Engineer: How does an antibody hold a largely helical surface where acidic and basic side chains lie beside hydrophobic ones? Our target is a bacterial DUF86 domain-containing protein: MEKKDVKHLRNMLEGAKDGVGFSKNRTRTDLDGDRQLTLSLLKSLEMIGMAAARVSKTCQNGCEPIPWKQVIEMKQQVVHTYWEIDRDWVWDRITRDLPPLIEALENVLASEGD

The starting antibody Fv is: VH: QVQLQESGAEVMKPGASVKISCKATGYTFTNYNMEWVKQRPGHGLEWIGEISALFGKLYYNEKFKGKATFTADTSSNTAYMQLSSLTSEDSAVYYCARLNSRSNYWGQGTTLTVSS VL: DIELTQSPATLSVTPGDSVSLSCRASQSVKDSLHWYQQKSHESPRLLIKYISQSLSGIPSRFSGSGSGTDFTLSINSVETEDFGMYFCQQAENYPLTFGGGTKLEIK

Analyst: All structures and binding effects here are computed predictions, not measurements. Numbering runs sequentially along each chain. Binder residues are marked heavy or light; unmarked residues are the target's.

Engineer: Heavy F55 in CDR-H2 rests on P67, P100 and L101, heavy S101 in CDR-H3 grazes D86 and D88, and the light A91 backbone in CDR-L3 hydrogen-bonds to R96. Would heavy F55Y/S101W with light A91L strengthen the grip?

Analyst: No, predicted binding falls sharply, and no reliable pose emerges. Added bulk may be responsible, but the substitutions cannot be separated.

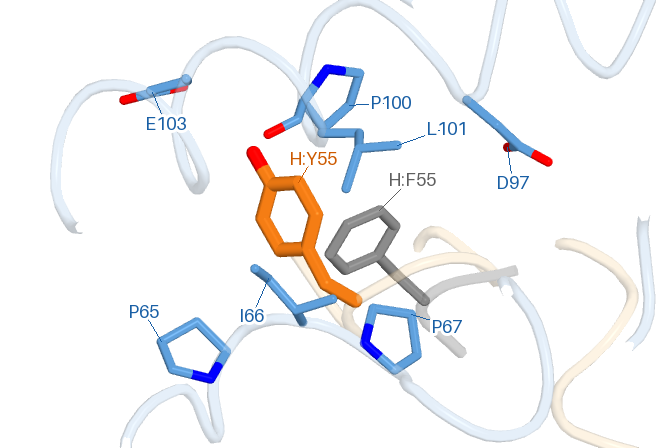
Heavy F55Y near P67, P100 and L101, with the old side chain gray, the new orange and target residues blue. Dashes in these pictures mark polar contacts in a single prediction; a bond that most other predictions lack is treated as absent in the text.

Engineer: Light Q53 in CDR-L2 grazes R28 and D32. What is your verdict on light Q53W?

Analyst: Unfavourable; predicted binding drops. Tryptophan finds no lasting contact, and probably suits these charged neighbours poorly.

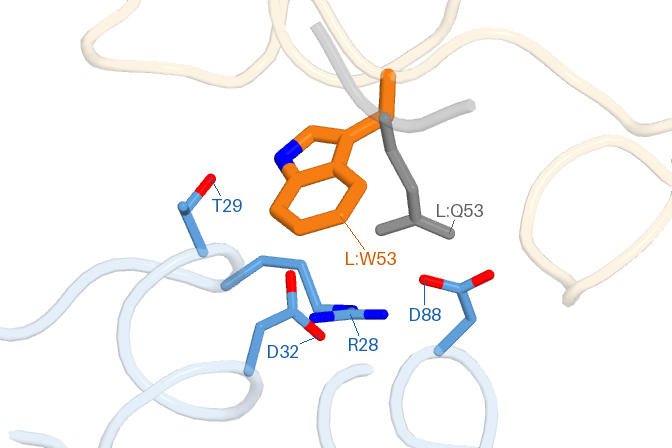
Light Q53W near R28 and D32.

Engineer: Would light A91G alone, at that backbone bond to R96, hurt the grip?

Analyst: No, binding is expected to hold steady. The bond survives, presumably because it needs no side chain. The starting design remains the incumbent.

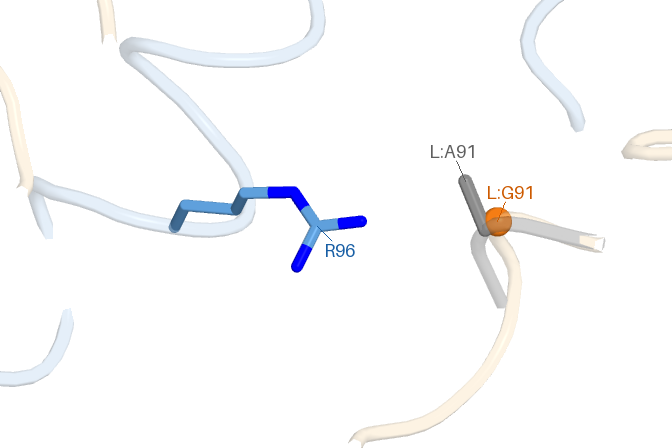
Light A91G near R96.

Engineer: Heavy F55 sits on its proline and leucine patch, while heavy R102 touches D86 and makes backbone hydrogen bonds to D86 and D88. Would heavy F55M/R102Q strengthen binding?

Analyst: Yes, predicted binding improves, making this the incumbent. Heavy M55 keeps the patch and adds D97, heavy Q102 retains D86 packing and the D88 bond, and heavy L54 gains M74 packing and a backbone bond to D97. Flexible methionine may let the loop settle, though either substitution could be responsible.

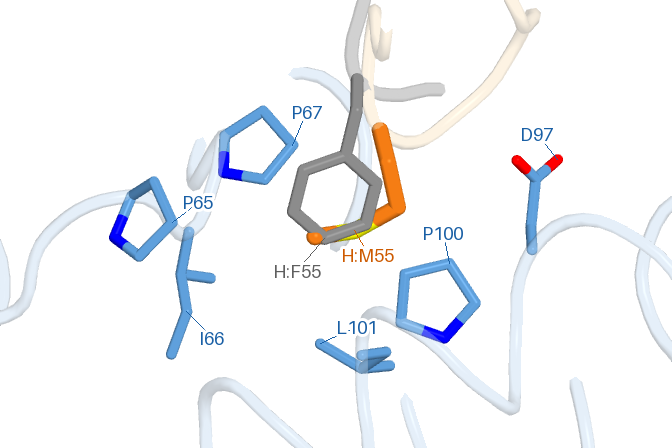
Heavy F55M near P67, D97, P100 and L101.

Engineer: Heavy N31 in CDR-H1 bonds to W89 through its backbone, heavy L54 lies against Q70, V71, M74 and D97, and heavy N100 hydrogen-bonds to D92. How do you judge heavy N31S/L54I/N100R?

Analyst: Favourable; computed binding rises, and all three carry forward. Heavy S31 adds packing on Q77, heavy I54 adds R93, and heavy R100 forms a salt bridge with D92, although near the positive R96. Heavy N33 also gains a bond to D92. Charge pairing and closer packing plausibly share the credit.

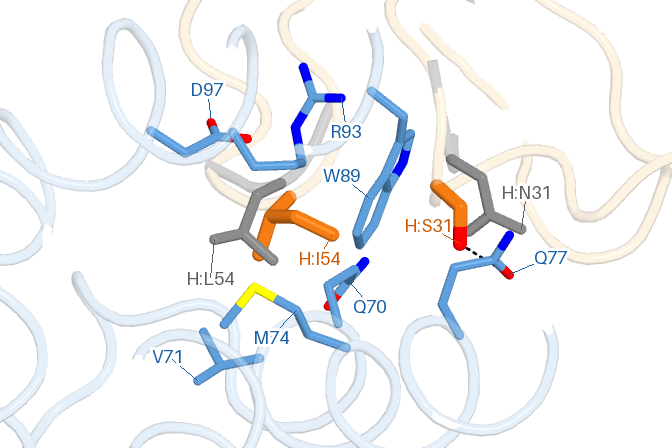
Heavy N31S/L54I near Q70, M74, Q77, W89 and R93.

Engineer: Heavy S101 now brushes D86, D88 and W89. Would heavy S101T hurt?

Analyst: No, modelled binding stays about level, and the incumbent stays. Threonine only skims D86 and D88, so its extra methyl probably contributes little.

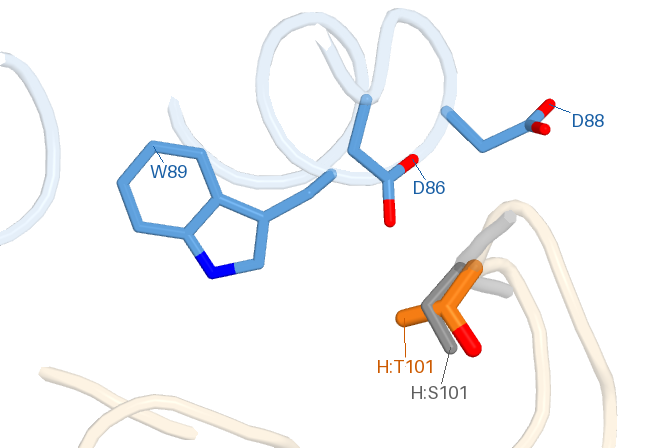
Heavy S101T near D86, D88 and W89.

Engineer: Heavy S31 and heavy Y32 both contact Q77 and W89, and light Y50 lies against R28 and T29. Would heavy S31G/Y32L with light Y50F tighten the grip?

Analyst: No, the predicted grip is much weaker. Both heavy positions disengage, light F50 keeps only R28, and the D92 salt bridge disappears. Losing the aromatic ring against W89 is one plausible cause.

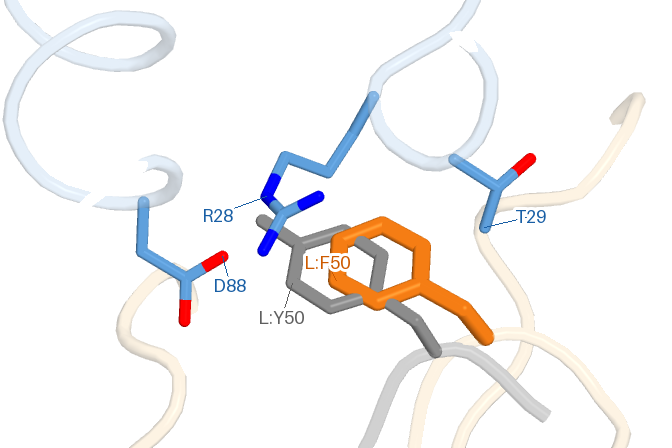
Light Y50F near R28, T29 and D88.

Engineer: Heavy M55 touches P67, P100, L101 and D97, with a backbone bond to the last. Your verdict on heavy M55I?

Analyst: Unfavourable; computed binding goes down. Isoleucine keeps the hydrophobic patch but loses D97. Phenylalanine also lacks that contact, suggesting that a flexible, unbranched chain fits better.

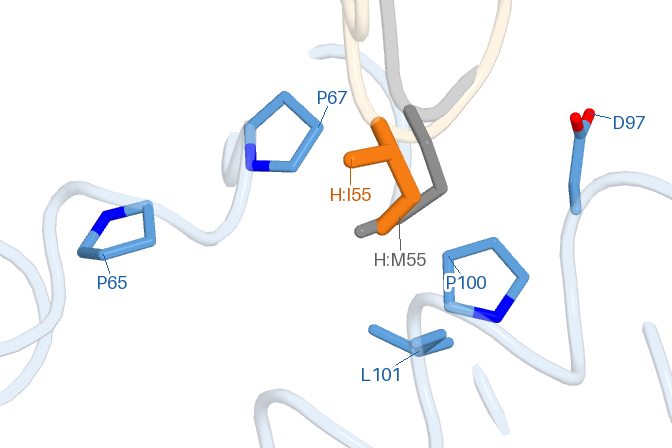
Heavy M55I near P67, D97, P100 and L101.

Engineer: Heavy Y32 contacts Q77 and W89, heavy R100 pairs with D92, and heavy S101 skims D86, D88 and W89. Would heavy Y32I/R100K/S101T hurt?

Analyst: Yes, predicted binding weakens greatly. Heavy I32 has no stable contact, and heavy K100 leaves D92 to lie against the like-charged R96. Heavy S101T is neutral alone, so suspicion falls on the other two.

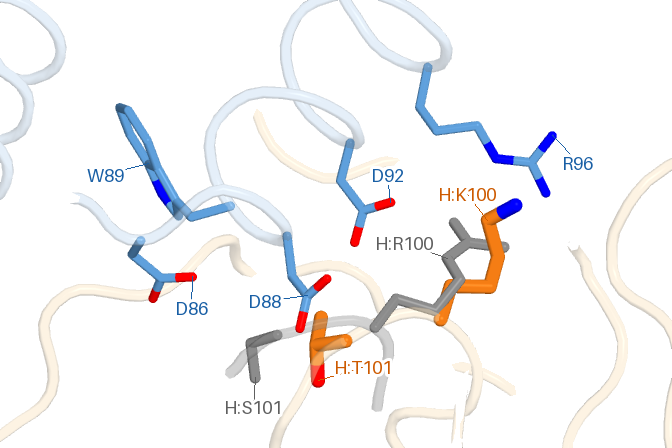
Heavy R100K/S101T near D88, D92 and R96.

Engineer: Heavy T30 touches Q70, light K30 in CDR-L1 has no steady partner, and light Y94 rests on R96. Would heavy T30N with light K30L/Y94R strengthen binding?

Analyst: No, it is predicted to be far weaker, without a dependable pose. Arginine beside R96 could be repelled, but there are no contacts to confirm that.

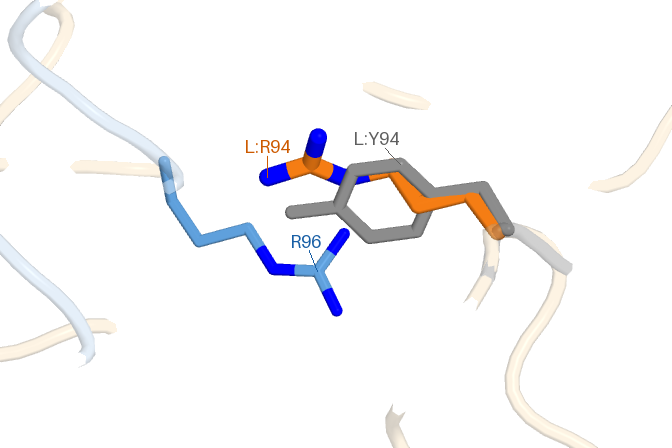
Light Y94R near R96, overlaid on the incumbent's pose.

Engineer: Heavy S31 contacts Q77 and W89, heavy K57 touches P100, and heavy S101 grazes D86, D88 and W89. How does heavy S31I/K57W/S101K fare?

Analyst: Very unfavourably; modelled binding drops steeply. Heavy W57 spreads over P67, D97, P100 and L101, but heavy I31 keeps only W89 contact, and hydrogen bonds to Q77 and D92 vanish. Extra packing apparently cannot replace that polar network.

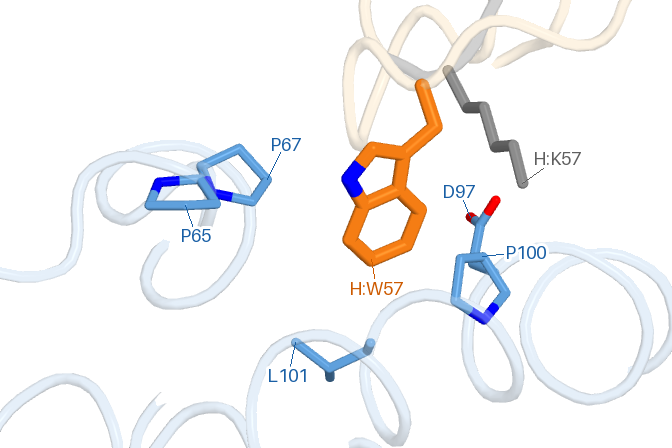
Heavy K57W near P67, D97, P100 and L101.

Engineer: Heavy I54 nestles among Q70, V71, M74, R93 and D97, while light D31 hydrogen-bonds to T27, T29 and the R28 backbone. Would heavy I54K with light D31M hurt?

Analyst: Yes, severely in the prediction, leaving no trustworthy pose. Lysine brings charge to a partly hydrophobic site, and methionine cannot reproduce aspartate's hydrogen bonds; either might explain it.

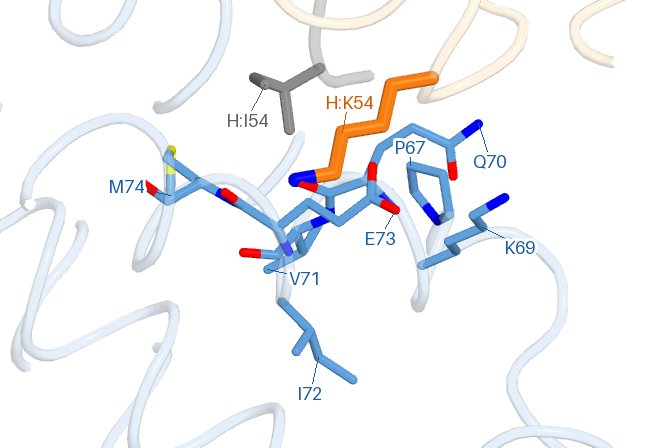
Heavy I54K near Q70, V71 and M74, overlaid on the incumbent's pose.

Engineer: Heavy A53 touches R93, while the light A91 backbone and light Y94 meet R96. Would heavy A53Q with light A91F/Y94Q improve the grip?

Analyst: No, the computed grip is far weaker. Heavy Q53 leaves R93 and light F91 loses its bond, though light Q94 still touches R96. Larger residues may crowd the alanine sites.

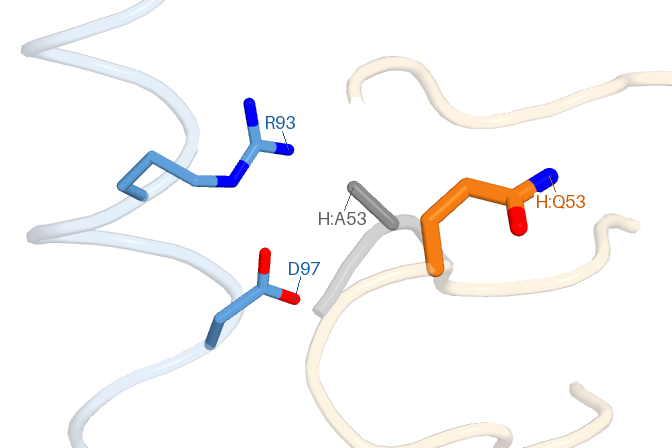
Heavy A53Q near R93 and D97.

Engineer: Heavy E50 in CDR-H2 has no stable target contact. What verdict does heavy E50D get?

Analyst: Favourable; predicted binding goes up, giving a new incumbent. Heavy D50 forms a salt bridge with R96, which also gains contacts from heavy S52 and the heavy K57 backbone and no longer sits close to heavy R100. The shorter acid seems to position the same charge better.

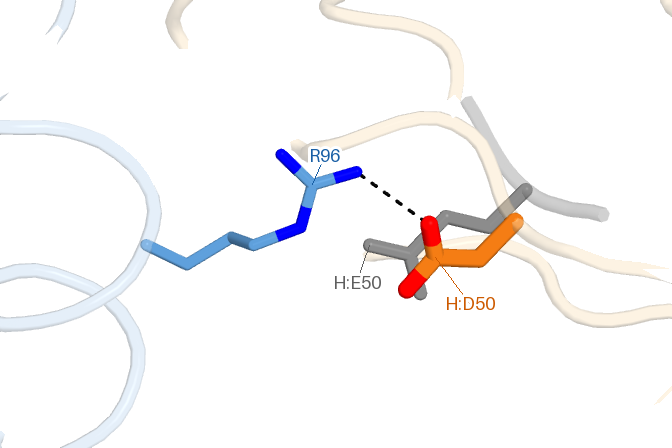
Heavy E50D near R96.

Engineer: Heavy G56 grazes D97, heavy S101 still skims D86, D88 and W89, and light Y94 both touches and hydrogen-bonds to R96. Would heavy G56H/S101A with light Y94H hurt?

Analyst: Yes, binding is expected to weaken. Heavy H56 reaches Q70, but light H94 lacks the hydrogen bond, and R96 is again near heavy R100. Poorer accommodation of R96 is a likely cause.

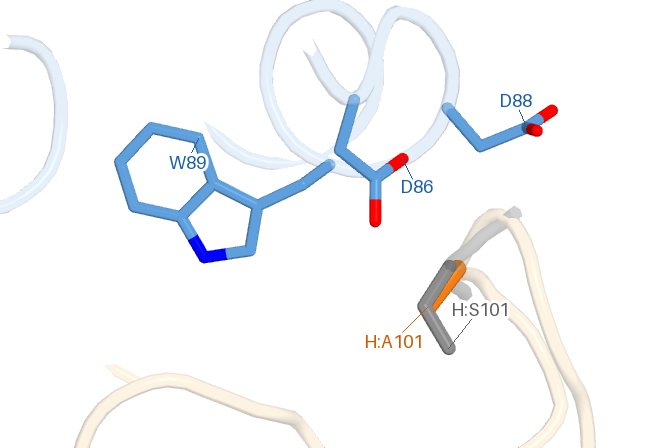
Heavy S101A near D86, D88 and W89.

Engineer: Heavy I54 spans from Q70, V71 and M74 to R93 and D97, and heavy L58 brushes R96. Would heavy I54V/L58F strengthen binding?

Analyst: No, this step lowers predicted binding. Heavy V54 loses M74 and R93, and heavy F58 finds no steady partner. Valine may be too short.

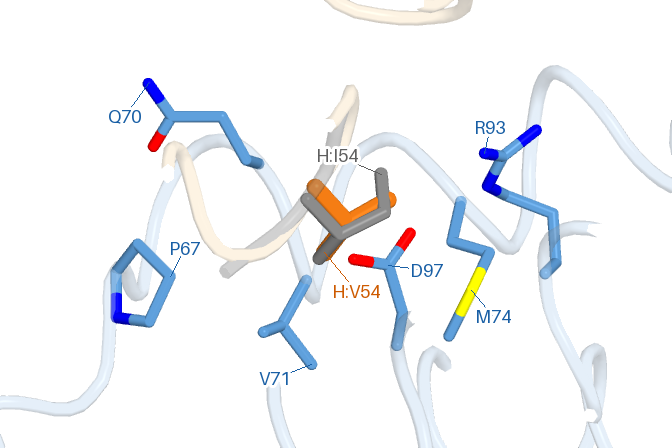
Heavy I54V near V71, M74 and R93.

Engineer: Heavy D50 pairs with R96, heavy I54 reaches R93, and heavy R100 pairs with D92. Your verdict on heavy D50E/I54L/R100N?

Analyst: Strongly unfavourable; computed binding falls a long way. Both salt bridges go, and heavy L54 misses R93, suggesting that these contacts matter collectively.

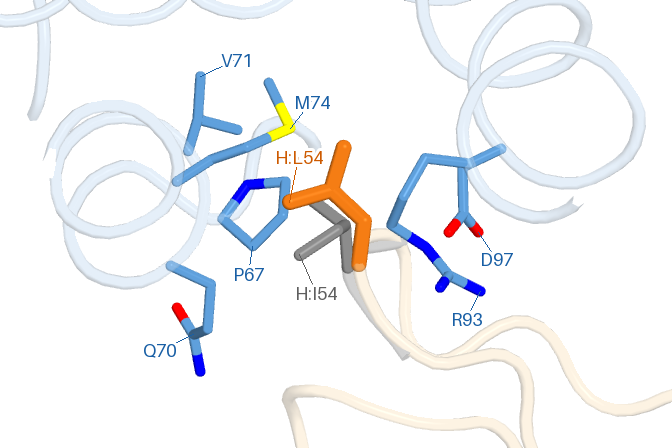
Heavy I54L near M74, R93 and D97.

Engineer: Which design is best overall?

Analyst: The incumbent, heavy N31S/E50D/L54I/F55M/N100R/R102Q with the light chain unchanged, is predicted to bind far better than the start: VH: QVQLQESGAEVMKPGASVKISCKATGYTFTSYNMEWVKQRPGHGLEWIGDISAIMGKLYYNEKFKGKATFTADTSSNTAYMQLSSLTSEDSAVYYCARLRSQSNYWGQGTTLTVSS VL: DIELTQSPATLSVTPGDSVSLSCRASQSVKDSLHWYQQKSHESPRLLIKYISQSLSGIPSRFSGSGSGTDFTLSINSVETEDFGMYFCQQAENYPLTFGGGTKLEIK

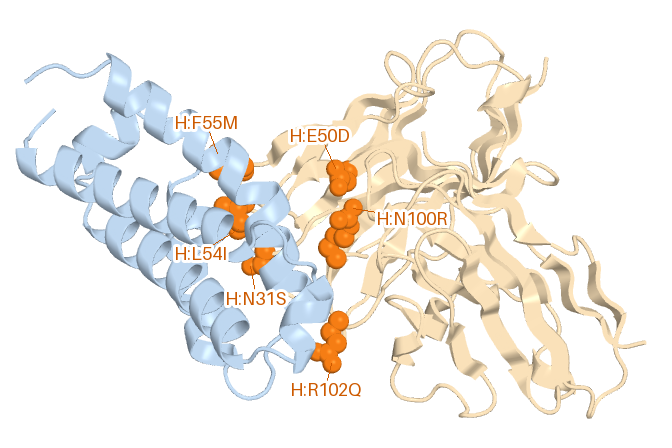
The final complex, with the target pale blue, the binder pale orange and substituted side chains as orange spheres.

Engineer: What does this target want from a binder?

Analyst: The predictions favour complementary charges beside fitted hydrophobic packing: aspartate at heavy 50 for R96, arginine at heavy 100 for D92, isoleucine at heavy 54 between M74 and R93, and methionine at heavy 55 across P67, D97, P100 and L101. Of the gains, only the aspartate's is isolated.

They also favour small, polar heavy S31 and aromatic heavy Y32 at Q77 and W89, with light D31, light Y50 and light Y94 hydrogen-bonding to T29, D88 and R96 respectively. They disfavour isoleucine at heavy 55 and tryptophan at light 53. Combined steps warn, less certainly, against aliphatic residues at heavy 32, charge or a shorter chain at heavy 54, and bulk at heavy 53, heavy 101 or light 91.